# Design review: a minibinder against a Nostoc DUF306 domain-containing protein

The target was a DUF306 domain-containing protein from Nostoc.

Target sequence: MNIFKYIKKAIVFSLVVFGLSWALQSPSFAAGLEGNWKLTTLGDSPVPAEVQITANFDPSEHGINGRVVCNQYFSGYESTEDAITLRPVISTRAYCGDDRDYQYIRAIELSKSYKVSDQELTINTNDPKANVLKFVKVQ

Starting minibinder sequence: GIYNLEASLEDDDKPVHPMEATVDLSDEKELELLAKLFKKLLKAAKKEYAGEDTPPGRQFREADDEYMEENREPFLEELKELAEEAQ

Folding the sequences together gives this model.
């Protein structure tokens, strides 16, 4: 017997704005985000090197997968040249003894915009406690 | 609208599948993607953590493919019901 309980949380009111986009996307867009990234800054705090928070962007599936402390997560994403939305997001919630897993997941659920270069990724969020996420490219 | 969902087994001291998701319940394609990501997450966690004495490893060793196959369709039906209630 499957015993799942769902708890609705407060809904952030959002205005749904739709737009048309063509299937063909800029090559710089796809090449920019693709790859494996490691988080170095969470809000206003540096992330210690031993704390593993990663994001692997896979444009072929329009998805992200990664490690978040002792947990794992998957997300869909949609992006334009400067905007990014991570949804849906699903993660494991084992207790890691470190709250950065929760802080990171909450922040990416509120992703708003991004800037990317060949070695650095910045995601801005609507989470006032983690309004910026900075990553460096792995390998 | 957009909802945060916490999925766990019935109230006990050691939830077997403690998971959290954020999804737009009004978007059927997002719901279908969430169901696929749910299965991927459990398989990836079980594979990576199998045999490890870590919190995720212990939690996912008891999950198996048969359990997930039996619960995938009911999970999708529950998501659709939640989407109707949220309207």
């Amino acid at each position: 017997m499957n015993i799942f309980k769902y708890i609705k949380k407060a809904i952030v009111f959002s205005l749904v704005v739709f737009g048309l986009s063509w299937a063909l996307q800029s090559p710089s867009f796809a090449a920019g985000l693709e790859g494996n990234w490691k988080l170095t800054t969470l809000g206003d705090s540096p992330v210690p090197a031993e704390v593993q928070i990663t994001a692997n962007f896979d444009p072929s599936e329009h998805g992200i997968n990664g490690r978040v402390v002792c947990n794992q997560y998957f997300s869909g994403y949609e992006s334009t040249e400067d905007a990014i939305t991570l949804r849906p997001v699903i993660s494991t919630r084992a207790y890691c003894g470190d709250d950065r897993d929760y802080q990171y997941i909450r922040a990416i659920e509120l992703s708003k915009s991004y800037k990317v270069s060949d070695q650095e990724l910045t995601i801005n969020t609507n989470d006032p406690k983690a309004n910026v996420l900075k990553f460096v490219k792995v390998q | 609208g957009i909802y945060n969902l916490e999925a766990s087994l019935e109230d006990d001291d050691k939830p077997v599948h403690p998971m959290e998701a954020t999804v737009d319940l009004s978007d059927e394609k997002e719901l279908e993607l969430l169901a696929k990501l749910f299965k991927k997450l459990l398989k990836a966690a079980k594979k990576e953590y199998a045999g490890e004495d870590t919190p995720p490893g212990r939690q996912f060793r008891e999950a198996d493919d048969e359990y997930m196959e039996e619960n995938r369709e009911p999970f999708l039906e529950e998501l659709k019901e939640l989407a109707e209630e949220a309207q």

All structures and binding effects described here were computed, not measured.

## 1. L82M

Engineered into the starting design, the first incumbent, L82M was predicted to leave binding about the same. In binder helix 3, L82 had no consistent target contact, whereas the longer methionine reached target I7 and K9. The added contact brought no evident benefit, and leucine stayed.

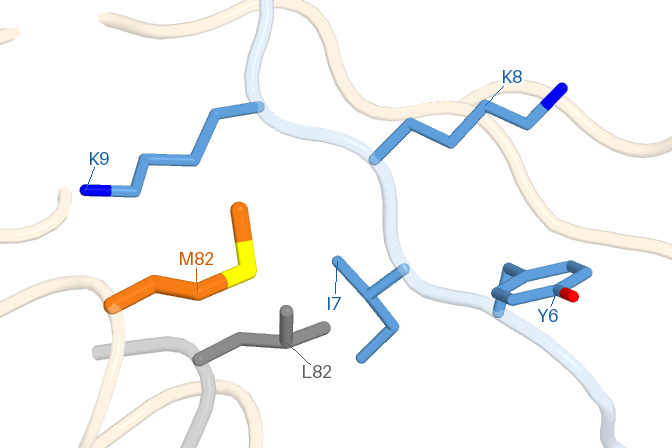
L82M, with the old side chain in gray, the new one in orange and target Y6, I7, K8 and K9 in blue. Dashes in these pictures mark polar contacts in a single prediction; the text follows the consensus of the predictions, so the two can differ.

## 2. A21F

Relative to the incumbent, A21F greatly weakened the modelled association. A21, in binder strand 2, had rested against target I90, and the variant could not be placed reliably on the target. A phenyl ring probably did not fit where a methyl group had sat. Alanine was kept.

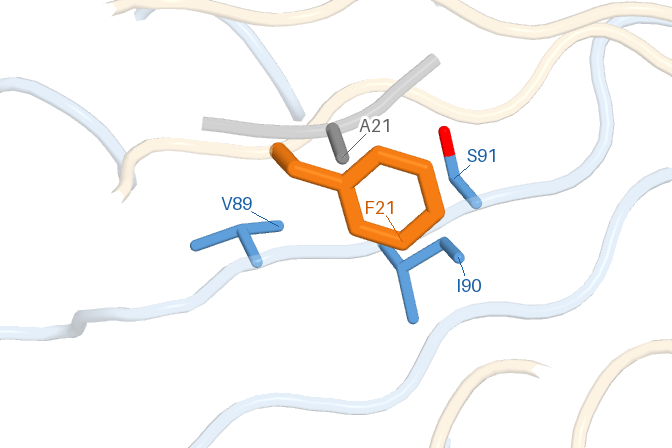
A21F laid onto the incumbent's pose, beside target V89, I90 and S91.

## 3. F60G

With F60G, predicted affinity fell far below the incumbent's. F60, in binder helix 2, had made no lasting target contact, yet the variant had no dependable binding pose. Lost contacts did not explain this; replacing a large hydrophobic residue with helix-destabilizing glycine may have undermined the binder's fold. F60 remained.

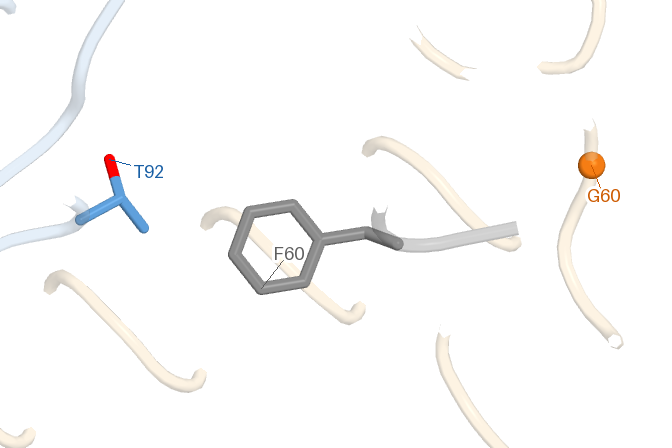
F60G laid onto the incumbent's pose, with target T92.

## 4. E20I

Predicted affinity for the E20I variant stayed about the same. In binder strand 2, E20 had formed a backbone hydrogen bond with target S91 and both packed against and salt-bridged target R93. Isoleucine kept the hydrogen bond and packing in a shifted pose, suggesting that this salt bridge was dispensable. The mutation was not adopted.

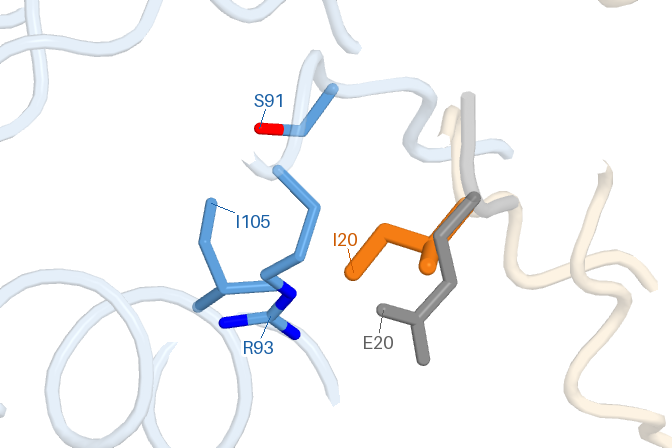
E20I with target S91, R93 and I105, the old binder laid onto the new pose.

## 5. T22N

For T22N, computed binding deteriorated sharply from the incumbent's. T22, in binder strand 2, had paired backbones with target V89 while touching and hydrogen-bonding to target E109. No reliable pose emerged for the variant. Asparagine can also hydrogen-bond, but it lacks threonine's strand-favoring β-branch, which may have mattered more. Threonine was retained.

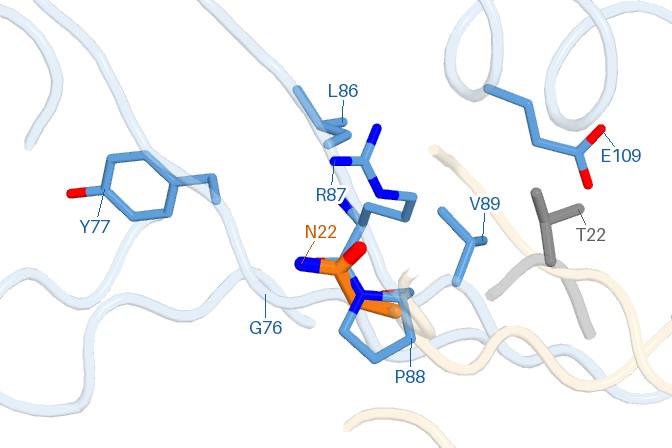
T22N laid onto the incumbent's pose, near target P88, V89 and E109.

## 6. N4R

The N4R variant's predicted binding was stronger than the incumbent's. N4, in binder strand 1, had only grazed target K8, K9 and E109. Arginine made a backbone hydrogen bond with target A10, lay against A10, V12 and R106, and formed a salt bridge with E109. These gains apparently outweighed the nearby positive charge of target R106.

Elsewhere, binder Y3 and L9 gained contact with target K9 and I3, respectively, and binder E20 formed a salt bridge with target R106. N4R was carried forward.

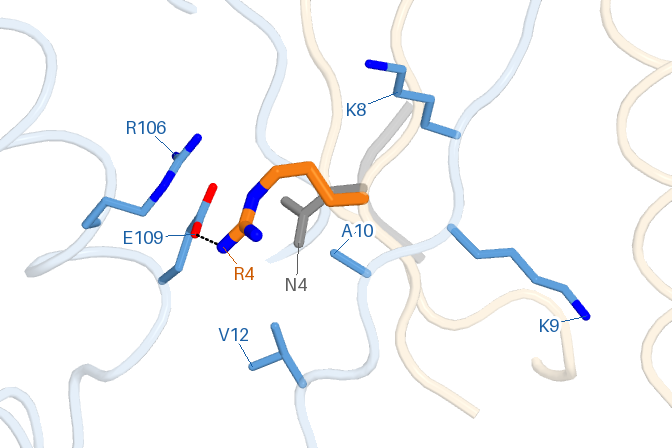
N4R among target K8, K9, A10, V12, R106 and E109.

## 7. S8Q

Introduced into the new incumbent, S8Q roughly preserved predicted binding. S8, in binder strand 1, had brushed target F4, K5 and Y6, while glutamine found no steady partner. Binder Y3, L9 and Q59 also lost their respective contacts with target K9, I3 and M1, which therefore seemed to contribute little. Serine stayed.

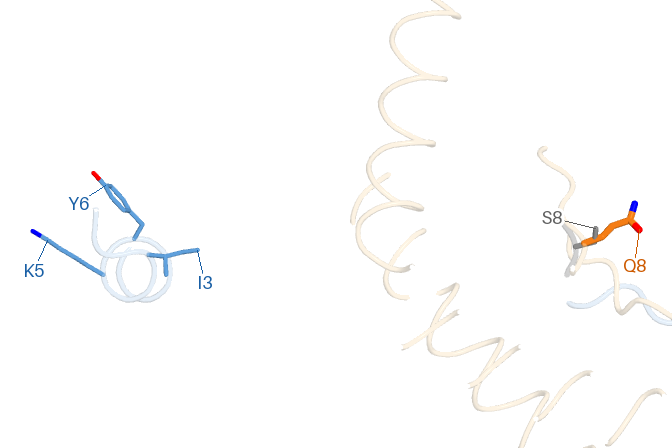
S8Q with target I3, K5 and Y6.

## 8. H17F

Relative to the incumbent, H17F greatly strengthened the modelled association. H17, in binder strand 2, had no stable target contact, but phenylalanine settled against target T92. Its nonpolar ring plausibly suited the threonine methyl group, extending a patch already covered by binder M19 and L41.

Binder N71 also gained contact with target F4, while binder Y3, R4 and L82 lost packing against target K9, A10 and I7, respectively. H17F joined N4R in the incumbent.

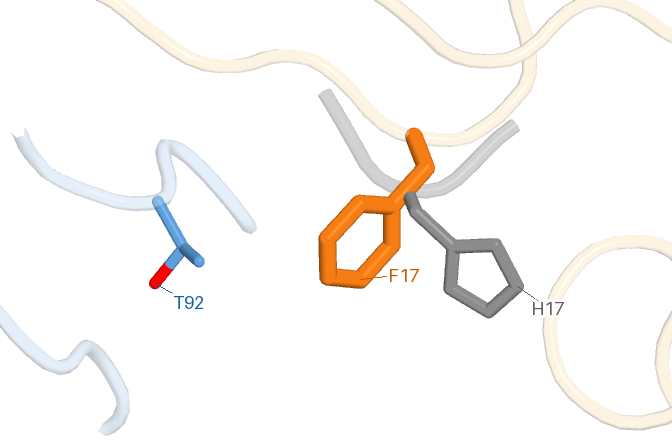
H17F beside target T92.

## 9. E30V

With E30V, predicted affinity diminished steeply versus the incumbent. E30, in binder helix 1, had lain against target R87 and P88 and formed a salt bridge with R87. The variant's placement was uncertain, probably because short, neutral valine offered that arginine neither reach nor opposite charge. Glutamate was kept.

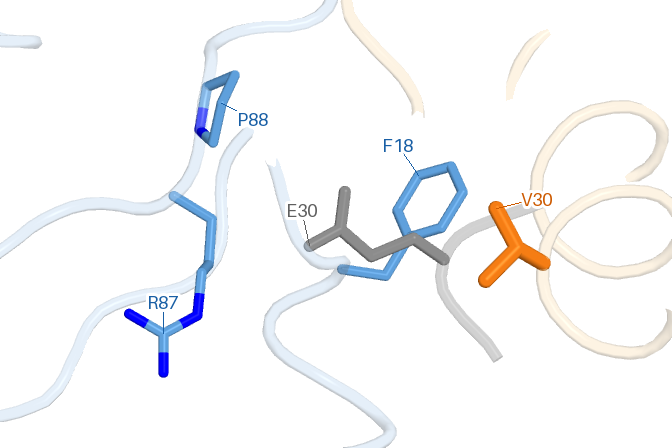
E30V with target F18, R87 and P88.

## 10. L41Y

Predicted affinity for the L41Y variant went down. From binder helix 1, L41 had nestled among target Q72, F74, I90, S91 and T92. Tyrosine kept only the last three, the pose moved, and binder F17 and M19 came away from target T92. The larger, more polar side chain likely disrupted a close fit. L41 remained.

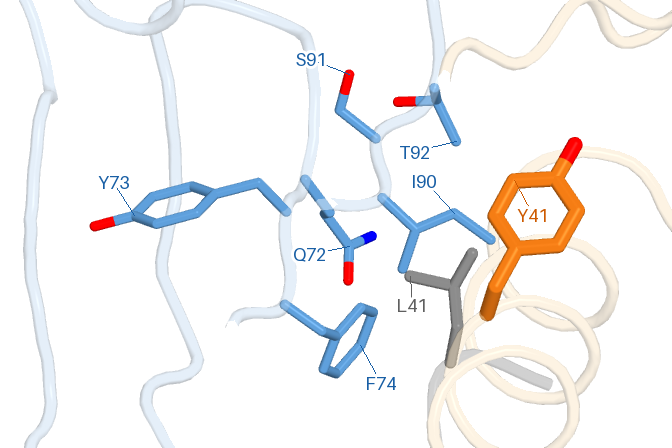
L41Y among target Q72, Y73, F74, I90, S91 and T92.

## 11. T22V

For T22V, computed binding persisted at about the incumbent's level. At this strand 2 position, valine retained the backbone bond to target V89 and the packing against target E109, losing only the hydrogen bond to E109. Set beside T22N, this suggested that β-branched shape counted for more than the hydroxyl. The incumbent kept threonine.

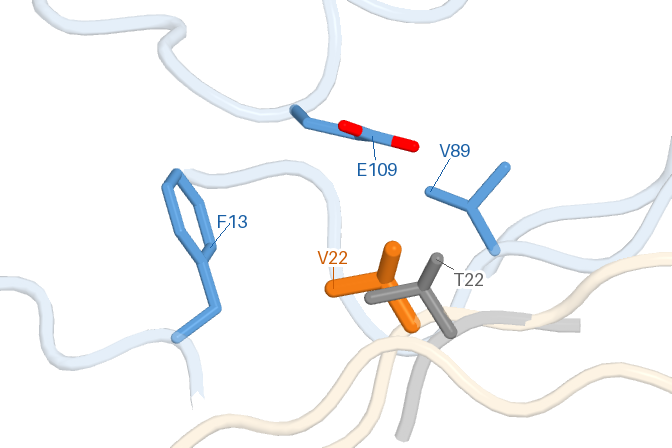
T22V with target F13, V89 and E109.

## 12. F17Q

The F17Q variant's predicted binding was far weaker than the incumbent's. Glutamine in binder strand 2 did not sustain phenylalanine's contact with target T92. Since histidine had also done much worse here, the site appeared to prefer a large nonpolar side chain to a polar one. F17 was retained.

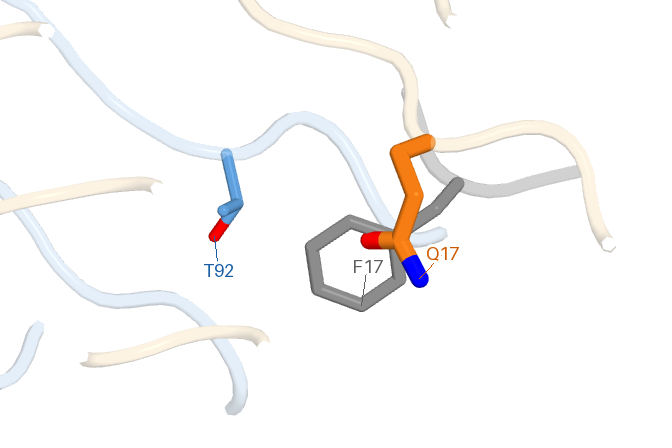
F17Q beside target T92.

## 13. L41T

Engineered into the incumbent, L41T loosened predicted binding. Threonine in binder helix 1 still touched target F74 and I90 but no longer reached Q72, S91 or T92. As the pose shifted, binder E48 lost its hydrogen bond to target Q72, and binder N71 left target F4. With both a smaller and a larger hydroxyl-bearing residue faring worse, leucine's size and hydrophobicity seemed well matched to the site, and it stayed.

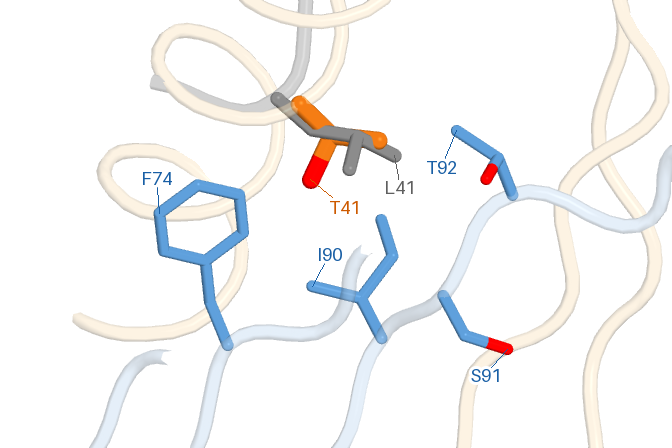
L41T with target F74, I90, S91 and T92, the old binder laid onto the new pose.

## 14. L79S

Relative to the incumbent, L79S weakened the modelled association. Neither residue at this position in binder helix 3 held a target contact, yet the pose changed and binder N71 parted from target F4. The effect was presumably indirect, perhaps through poorer hydrophobic packing within the binder. Leucine was kept.

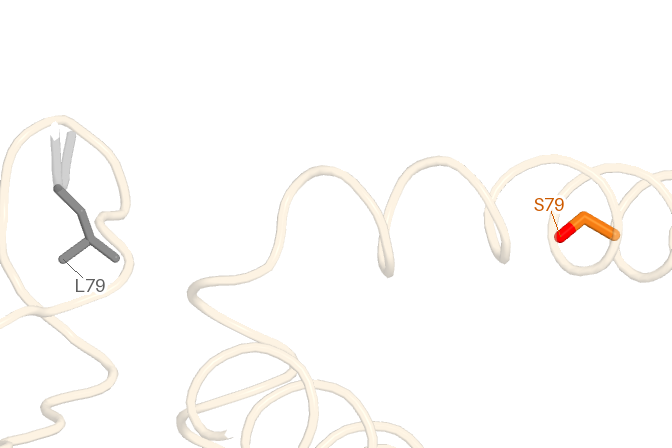
L79S, the old binder laid onto the new pose, with no target residue near enough to draw.

## 15. A7K

With A7K, expected affinity dropped far below the incumbent's. A7, in binder strand 1, had lightly touched target Y6. Lysine made no lasting contact, the binder shifted, and its N71 lost target F4. So faint an original contact hardly explained the large decline; a long, charged side chain may have been difficult to accommodate. Alanine remained.

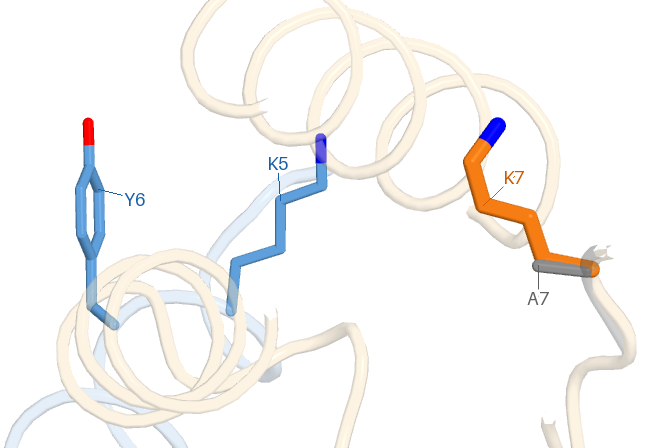
A7K with target K5 and Y6.

## 16. N71M

Predicted affinity for the N71M variant went up. In binder helix 3, both asparagine and methionine lay against target F4. With the partner unchanged, the likely gain was chemical: a flexible, nonpolar side chain suits an aromatic ring better than a polar amide does. N71M was carried forward.

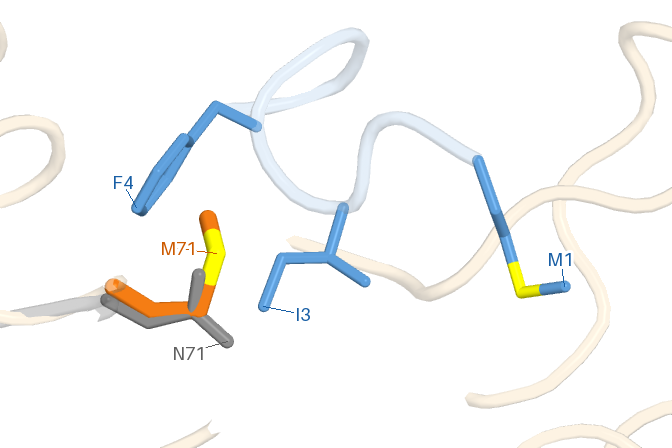
N71M with target M1, I3 and F4.

## 17. A45Y

For A45Y, computed binding deteriorated relative to the incumbent. A45, in binder helix 1, had just skimmed target Q72. Tyrosine reached target T92, but the pose moved: binder L9 and E10 lost target I3 and Y6, respectively, and binder E48 lost its salt bridge with target R67. The added bulk apparently cost more than its new contact returned, and alanine stayed.

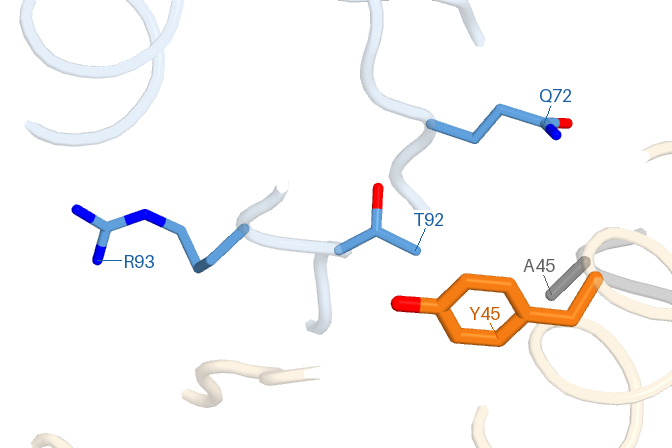
A45Y with target Q72, T92 and R93.

## The best design and what the target wants

The best design combined N4R, H17F and N71M. It was predicted to bind far better than the start, with a confidently modelled interface.

Final sequence: GIYRLEASLEDDDKPVFPMEATVDLSDEKELELLAKLFKKLLKAAKKEYAGEDTPPGRQFREADDEYMEEMREPFLEELKELAEEAQ

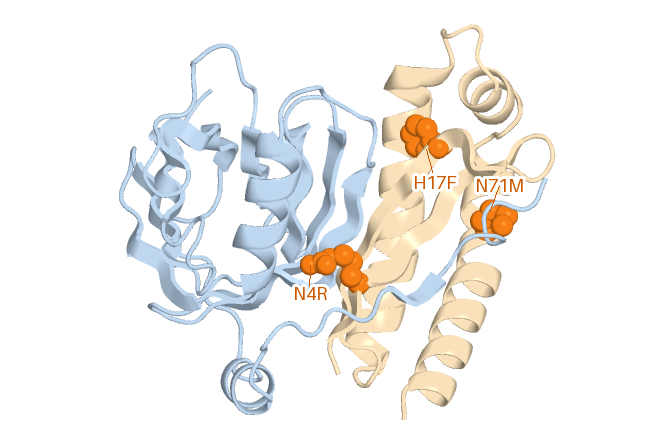
The final complex, with the target in pale blue, the binder in pale orange and the N4R, H17F and N71M side chains as orange spheres.

The predictions favored backbone pairing by two binder strands: strand 2 with target V89, S91 and R93, and strand 1 with target K8 and A10. On strand 2, they preferred a nonpolar ring at 17 against target T92, a small residue at 21 against target I90, and a β-branched residue at 22. On strand 1, they preferred arginine at 4, within reach of target E109, and alanine over lysine at 7.

In the binder's helices, they favored glutamate at 30 opposite target R87, leucine at 41 among target F74, I90 and T92, and hydrophobic methionine at 71 against target F4. Binder positions 8, 20 and 82 each tolerated the one substitution tried.

The predictions argued against bulky aromatics at binder positions 21, 41 and 45, polar replacements at 17 and 41, and stripping the large hydrophobic side chains from F60 or L79, which probably supported the binder's fold.